# A nanobody against a Xanthomonadales PIN domain

The target is a PIN domain-containing protein from Xanthomonadales, possibly just one domain of the full protein. The binding site lies mostly on helices, with some loop residues, and combines acidic side chains with a hydrophobic patch.

Target: MTTMVIDTNVVVAGLLTHHEDSAVARVLDGMLDAAFAYEIPMDLLAEYREVLLRPDLRKLHRLSTEDIDVLLAALVEHAAVLSPARANPPDADHAHPWQWLATRDDLRLVTGDRRLLGARLAAHALGPEDFVAGAAGWSPAG

Starting nanobody: DVQLVESGGGLVQPGGSLRLSCAASESIFRSRDMAWYRQGPGEQRELVAVIISRVIPKYADSVKGRFTISRDNAKNMVYLLMSNLRPEDTAVYYCNRKDSEPWGQGTQVTVSS

Folding the sequences together gives this model.
């Protein structure tokens, strides 16, 4: 079935939100609970770490580097697939690093970036609210 | 209706171990930050351990290296494994969402020869 890829902005928003029932919080908690199948490309994992350790975000979450590495290890533990770094098609028009999804019809991106939802990737992407509201991806990989 | 049920306390000799359990209602357990507190005789309730963001453990200095907090999301359970217990660990232990009310009845831990 469909395996999800979770955009960095969803992971960040899920960690920072004070609203535990919000869509972004439920997506992050679902990853940590293995509630749905997800894949993490290695460069996306590196991006999660890099972004969460930026000074502005560290001021907000107030977690140490070691704390962030614990969180990331938990995400990796429950990932259905850890995959190689993403590679865009050779003729990519520089629109976004997610153009690689055109080669992966088994994947769907969960993202908070409205530009991606209104672009050519709309068939491959959905917002966190739509994902938690009834997407079939809420079953464990199996 | 909010329920917190602590269990696993008892009388133990110094150097001993206990595992405390906390059963929480689903609404309480959804909280990202679940914690254990303790209150000794005549003392204020103090934070002992917390799991932040469902996965990141933090500990009071007095118990670091001896206590381990964990949670089982499938069972809605939070645990506190206490090792190398000392008489000063004697207290009623409570679990809760971090910085929240209401409190359960707690479970008594007594470390005594």
């Amino acid at each position: 079935m469909t395996t999800m890829v979770i955009d960095t902005n969803v992971v960040v928003a899920g960690l920072l939100t004070h609203h535990e029932d919000s869509a972004v919080a439920r997506v992050l908690d679902g990853m940590l609970d293995a509630a749905f199948a997800y894949e993490i490309p290695m460069d996306l994992l590196a991006e999660y770490r890099e972004v969460l350790l930026r000074p502005d975000l560290r001021k907000l979450h107030r977690l140490s580097t070691e704390d962030i590495d614990v969180l990331l290890a938990a995400l990796v533990e429950h990932a259905a697939v850890l995959s190689p770094a993403r590679a865009n098609p050779p003729d990519a028009d520089h629109a976004h690093p997610w153009q690689w999804l055109a080669t992966r019809d088994d994947l769907r991106l969960v993202t908070g970036d409205r530009r991606l939802l209104g672009a050519r990737l709309a068939a491959h992407a959905l917002g966190p609210e739509d994902f938690v509201a009834g997407a079939a991806g809420w079953s464990p990989a199996g | 209706d909010v329920q917190l049920v602590e269990s696993g306390g008892g009388l133990v000799q110094p150097g001993g171990s206990l595992r405390l359990s906390c059963a929480a209602s689903e609404s309480i357990f959804r909280s990202r930050d679940m914690a254990w507190y303790r209150q000794g005789p005549g003392e204020q309730r103090e934070l002992v351990a917390v799991i932040i963001s469902r996965v990141i453990p933090k500990y009071a200095d007095s118990v670091k290296g001896r206590f381990t907090i964990s949670r089982d999301n499938a069972k809605n359970m939070v645990y506190l494994l206490m090792s190398n217990l000392r008489p000063e660990d004697t207290a009623v232990y409570y679990c809760n969402r971090k910085d929240s009310e209401p409190w359960g009845q707690g479970t008594q831990v007594t470390v005594s020869s």

All structures and outcomes here are computed predictions, not measurements. Numbering runs sequentially along each chain and follows no antibody scheme.

At the start, R32 in the binder's CDR1 forms a salt bridge with target D29 and hydrogen bonds with E20 and the backbone of G14. In CDR2, R54 pairs with target D29 and D33, K58 pairs with D67, and V55 and I56 rest on the hydrophobic patch. Framework N73 hydrogen-bonds to target D33.

Each candidate carries substitutions in the binder and is compared with the reference, the best design so far.

## The basic residues of CDR1 and CDR2

The complex bearing R32→K/V55→L is likely far looser than the reference. No reliable binding pose emerges. Lysine keeps the charge but lacks arginine's broad hydrogen-bonding head, while leucine may overfill valine's place against target L32, L71 and A74. Either could be responsible.

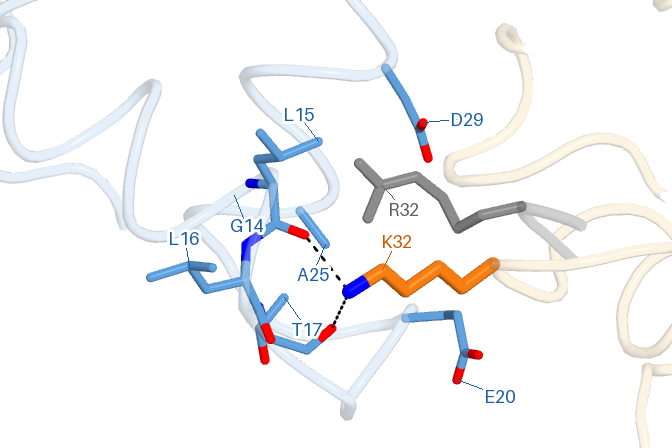
R32→K near target G14, E20 and D29, with the old side chain gray, the new one orange and target residues blue. In every panel, a dashed line is a polar contact in that particular model; a bond that most other predictions lack is treated as absent in the text.

There is reason to expect that R30→S/K58→Y makes binding much weaker. The prediction settles on no clear placement. R30, in CDR1, only grazes target E20, whereas K58 pairs with D67 through a charge that tyrosine lacks. That makes position 58 the likelier cause, though the two are not separated.

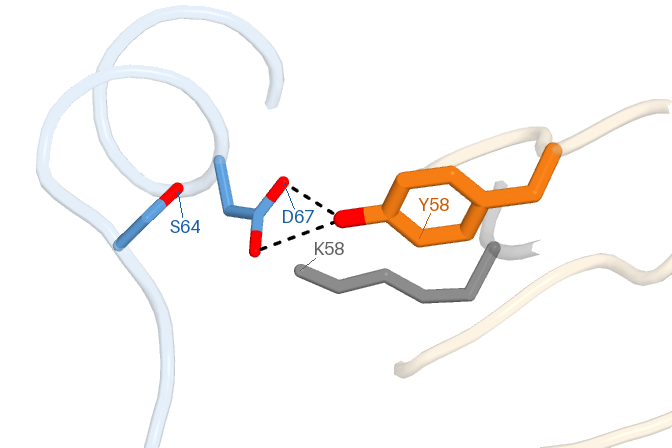
K58→Y beside target S64 and D67.

R32→K/K58→S is likely very detrimental to binding. Again the pose is uncertain. Serine is too short and uncharged to replace the salt bridge to target D67, and lysine may not reproduce R32's hydrogen bonds, so both loops could lose their hold.

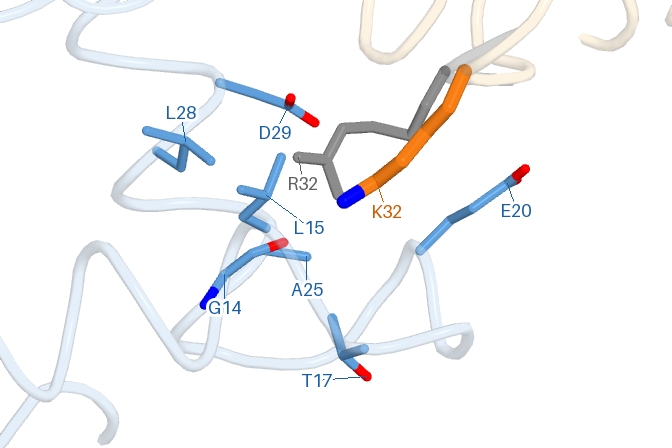
R32→K among target G14, E20, A25 and D29.

With R54→Y, the complex is likely far looser than the reference. No dependable pose remains. This single substitution puts a neutral aromatic ring where arginine bridges target D29 and D33, suggesting that this acidic pair needs a positive partner or cannot accommodate the ring.

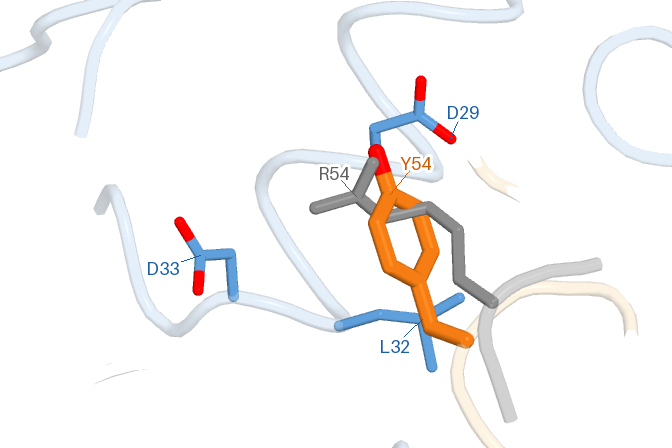
R54→Y beside target D29, L32 and D33.

We can expect R30→L/I52→G to weaken binding greatly. The binder's placement is unresolved, yet the original residues only brush target E20 and L63, respectively, so contacts explain little. Glycine might loosen CDR2, or losing R30 might reduce attraction to the acidic surface.

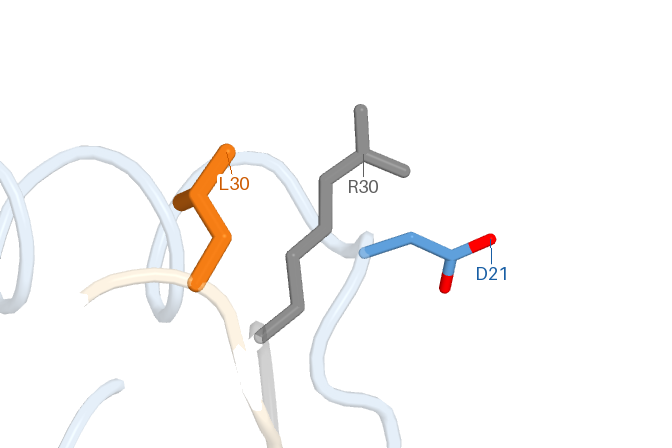
R30→L near target D21.

R54→K is likely neutral for binding, and the reference stays. Lysine still lies against target D29 and pairs with D33, although the salt bridge to D29 goes, as does binder N73's packing against D33. Set beside tyrosine, this suggests that a flexible, positive side chain matters more here than arginine itself.

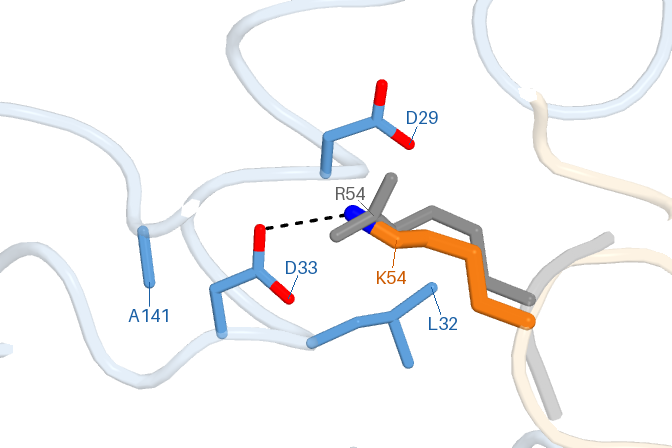
R54→K beside target D29, L32 and D33.

## Position 53 and the body of CDR1

The complex bearing S53→L is likely tighter than the reference. This CDR2 serine barely reaches target L15 and L32, whereas leucine sits against L15. Covering an exposed hydrophobic side chain plausibly accounts for the gain. This candidate becomes the reference.

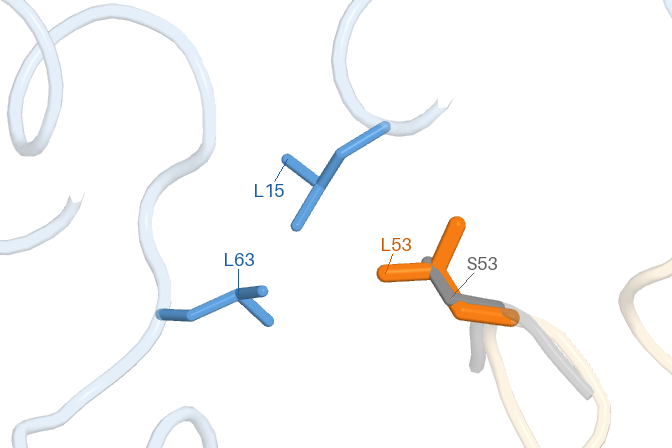
S53→L with target L15 and L63.

There is reason to expect that M34→L leaves binding neither stronger nor weaker. Neither residue at this CDR1 position keeps steady contact with the target. The hydrogen bond from binder R32's backbone to target E20 disappears at no evident cost. The reference is unchanged.

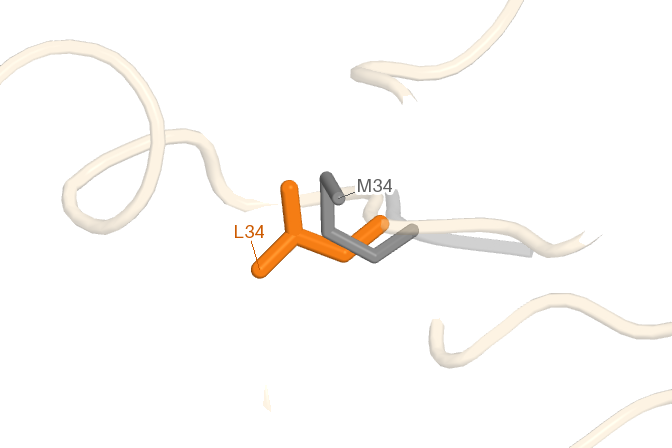
M34→L, with no target residue close enough to draw.

F29→I/M34→L is likely beneficial for binding. Neither CDR1 position touches the target consistently, before or after, so direct contacts do not explain the result. Since M34→L alone is predicted to be neutral, the gain points to F29→I or to the combination, perhaps through the shape of the loop. Both substitutions join L53 in the new reference.

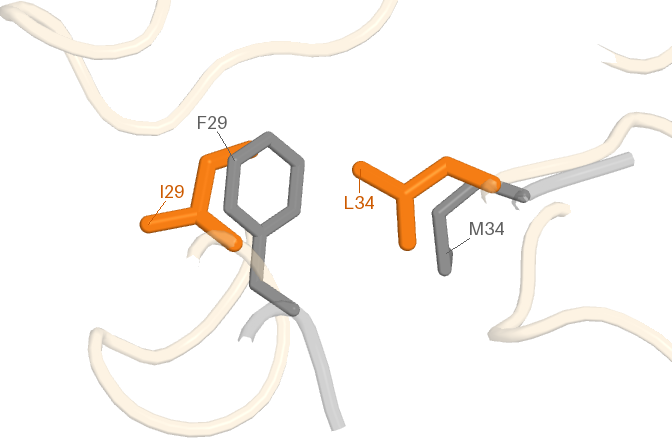
F29→I/M34→L, with no target residue close enough to draw.

With L53→P, the complex is likely much looser than the reference. The prediction offers no trustworthy pose. Proline gives up leucine's reach toward target L15, but serine also lacks that reach and still supports a pose. Proline's backbone constraint may therefore be distorting CDR2.

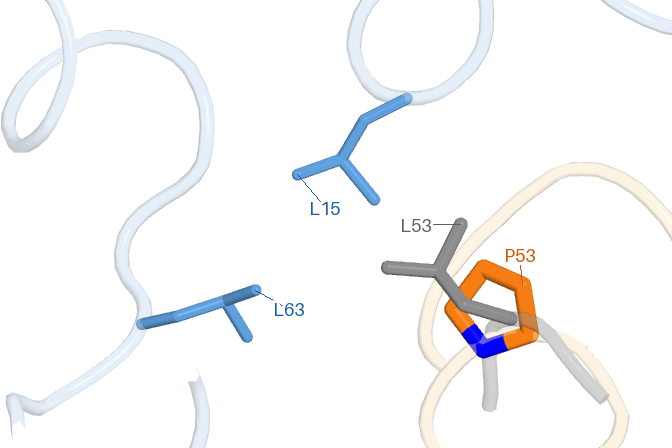
L53→P with target L15 and L63.

## The hydrophobic contacts of CDR2 and the CDR1 edge

We can expect I52→K to make binding much weaker. Isoleucine makes glancing contact with target L63; with lysine, the binder shifts and the side chain only skims H18 and E20. I52 may help support the loop in a way that a flexible, charged residue cannot.

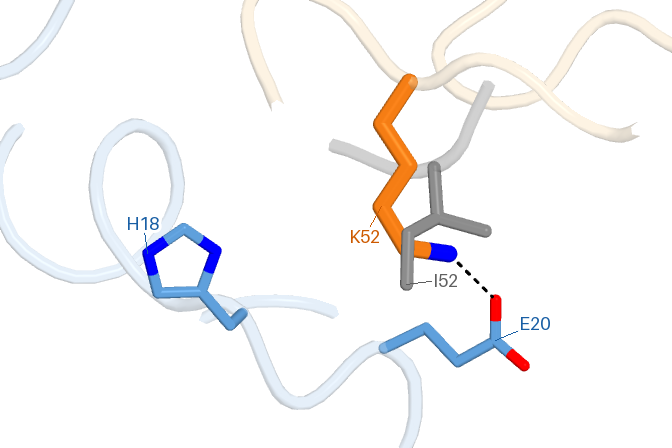
I52→K near target H18 and E20, with the reference binder overlaid on the candidate's pose.

R32→K/I56→H is likely very detrimental to binding. In the current reference, R32 hydrogen-bonds to the backbones of target G14 and A25 and lies against E20, A25 and D29. Lysine retains only the packing and salt bridge with D29. The binder adopts a different pose, in which H56 leaves target L63 and D67, meets H18 and hydrogen-bonds to the backbones of L16 and T17. These new bonds evidently do not compensate, and neither substitution can be singled out.

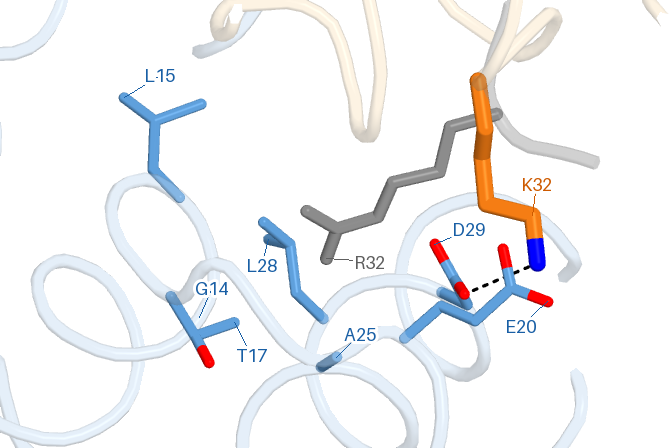
R32→K among target G14, E20, A25 and D29.

The complex bearing I52→L/V55→I is likely far looser than the reference. Position 52 still just brushes target L63, while I55 keeps valine's contacts with L71 and A74 but loses L32. That seems a small change for so large an effect. The fit of CDR2 may be sensitive to side-chain shape at either position.

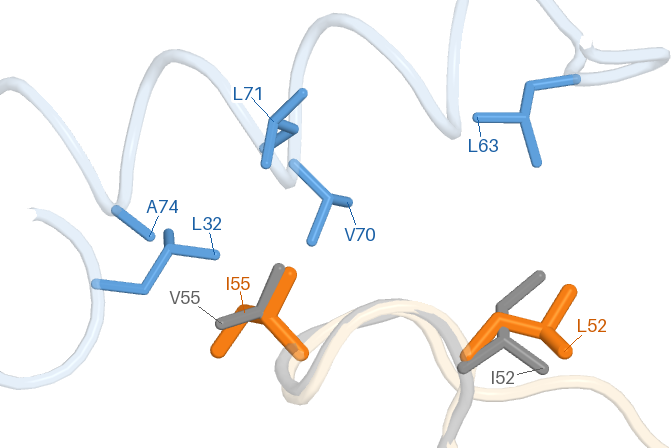
I52→L/V55→I with target L32, L63, L71 and A74.

There is reason to expect that S31→F makes binding weaker. Both residues at this CDR1 position barely reach target E20, so the ring finds no surface to cover. Elsewhere, binder I29 gains contact with target D33, and R54 regains a salt bridge to D29 that the current reference lacks. The contacts do not explain the decline, a reminder that adding them need not improve a design.

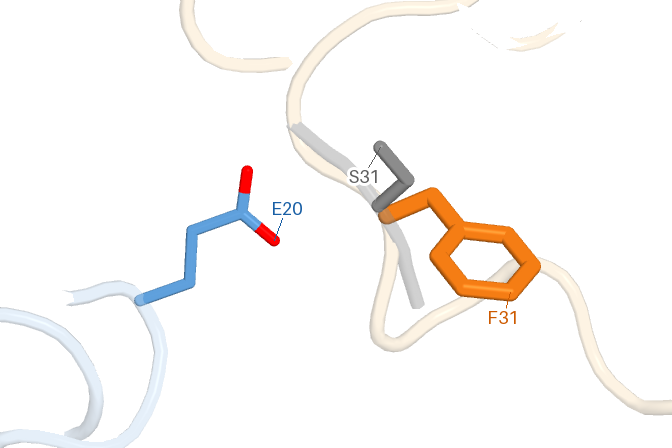
S31→F near target E20.

I56→R is likely very detrimental to binding. No convincing pose is found. Isoleucine nestles against target L63 and D67, and although the nearby aspartate might seem to invite arginine, binder K58 already pairs with it. The position probably suits a compact hydrophobic side chain better.

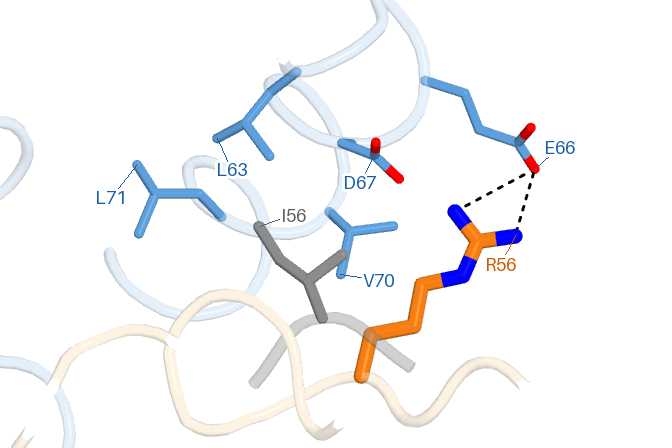
I56→R among target L63, E66, D67 and L71.

With R32→N, the complex is likely far looser than the reference. The binder has no well-defined placement. Asparagine can form hydrogen bonds, but it lacks the charge to pair with target D29 and probably the length to reach the G14 and A25 backbones. This substitution isolates position 32 and supports its importance.

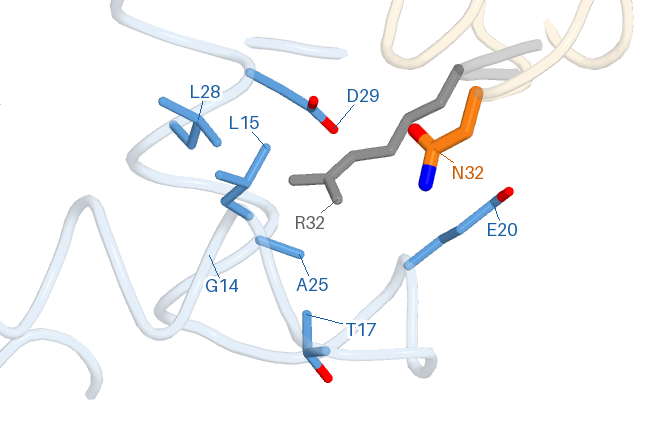
R32→N among target G14, E20, A25 and D29.

## The whole interface

The best design carries F29→I/M34→L/S53→L. It is predicted to bind far better than the starting nanobody, and its modelled interface is well defined.

Final nanobody: DVQLVESGGGLVQPGGSLRLSCAASESIIRSRDLAWYRQGPGEQRELVAVIILRVIPKYADSVKGRFTISRDNAKNMVYLLMSNLRPEDTAVYYCNRKDSEPWGQGTQVTVSS

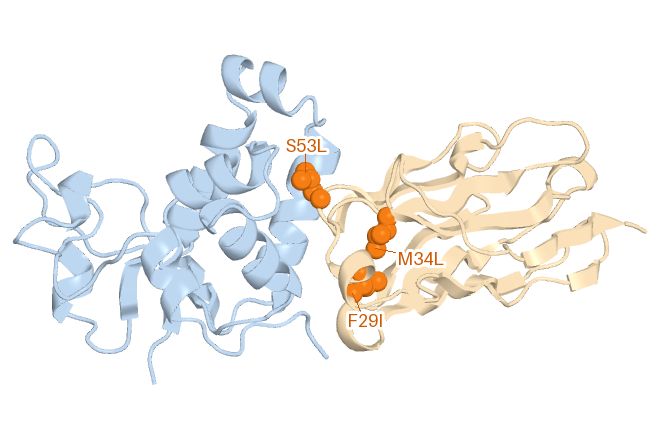
The final complex, with the target pale blue, the binder pale orange and the side chains that differ from the start as orange spheres.

The predictions favor positive side chains facing the target's aspartates. Binder position 32 is best kept as arginine, which pairs with target D29 while hydrogen-bonding to the G14 and A25 backbones; lysine there appears only alongside other substitutions, always with poor predictions. Position 54 accepts arginine or lysine opposite target D33, which binder N73 also hydrogen-bonds. K58 opposite target D67 is worth keeping, although it is never changed alone.

For the hydrophobic surface, the predictions favor binder L53 against target L15, V55 against L32, L71 and A74, and I56 against L63. Away from direct contact, they favor I29 together with L34, and retaining I52.

They argue against asparagine at binder position 32, aromatic rings at 31 or 54, proline at 53, and positive charge at 52 or 56. Larger side chains at 55 also deserve caution, though that evidence comes only from paired substitutions.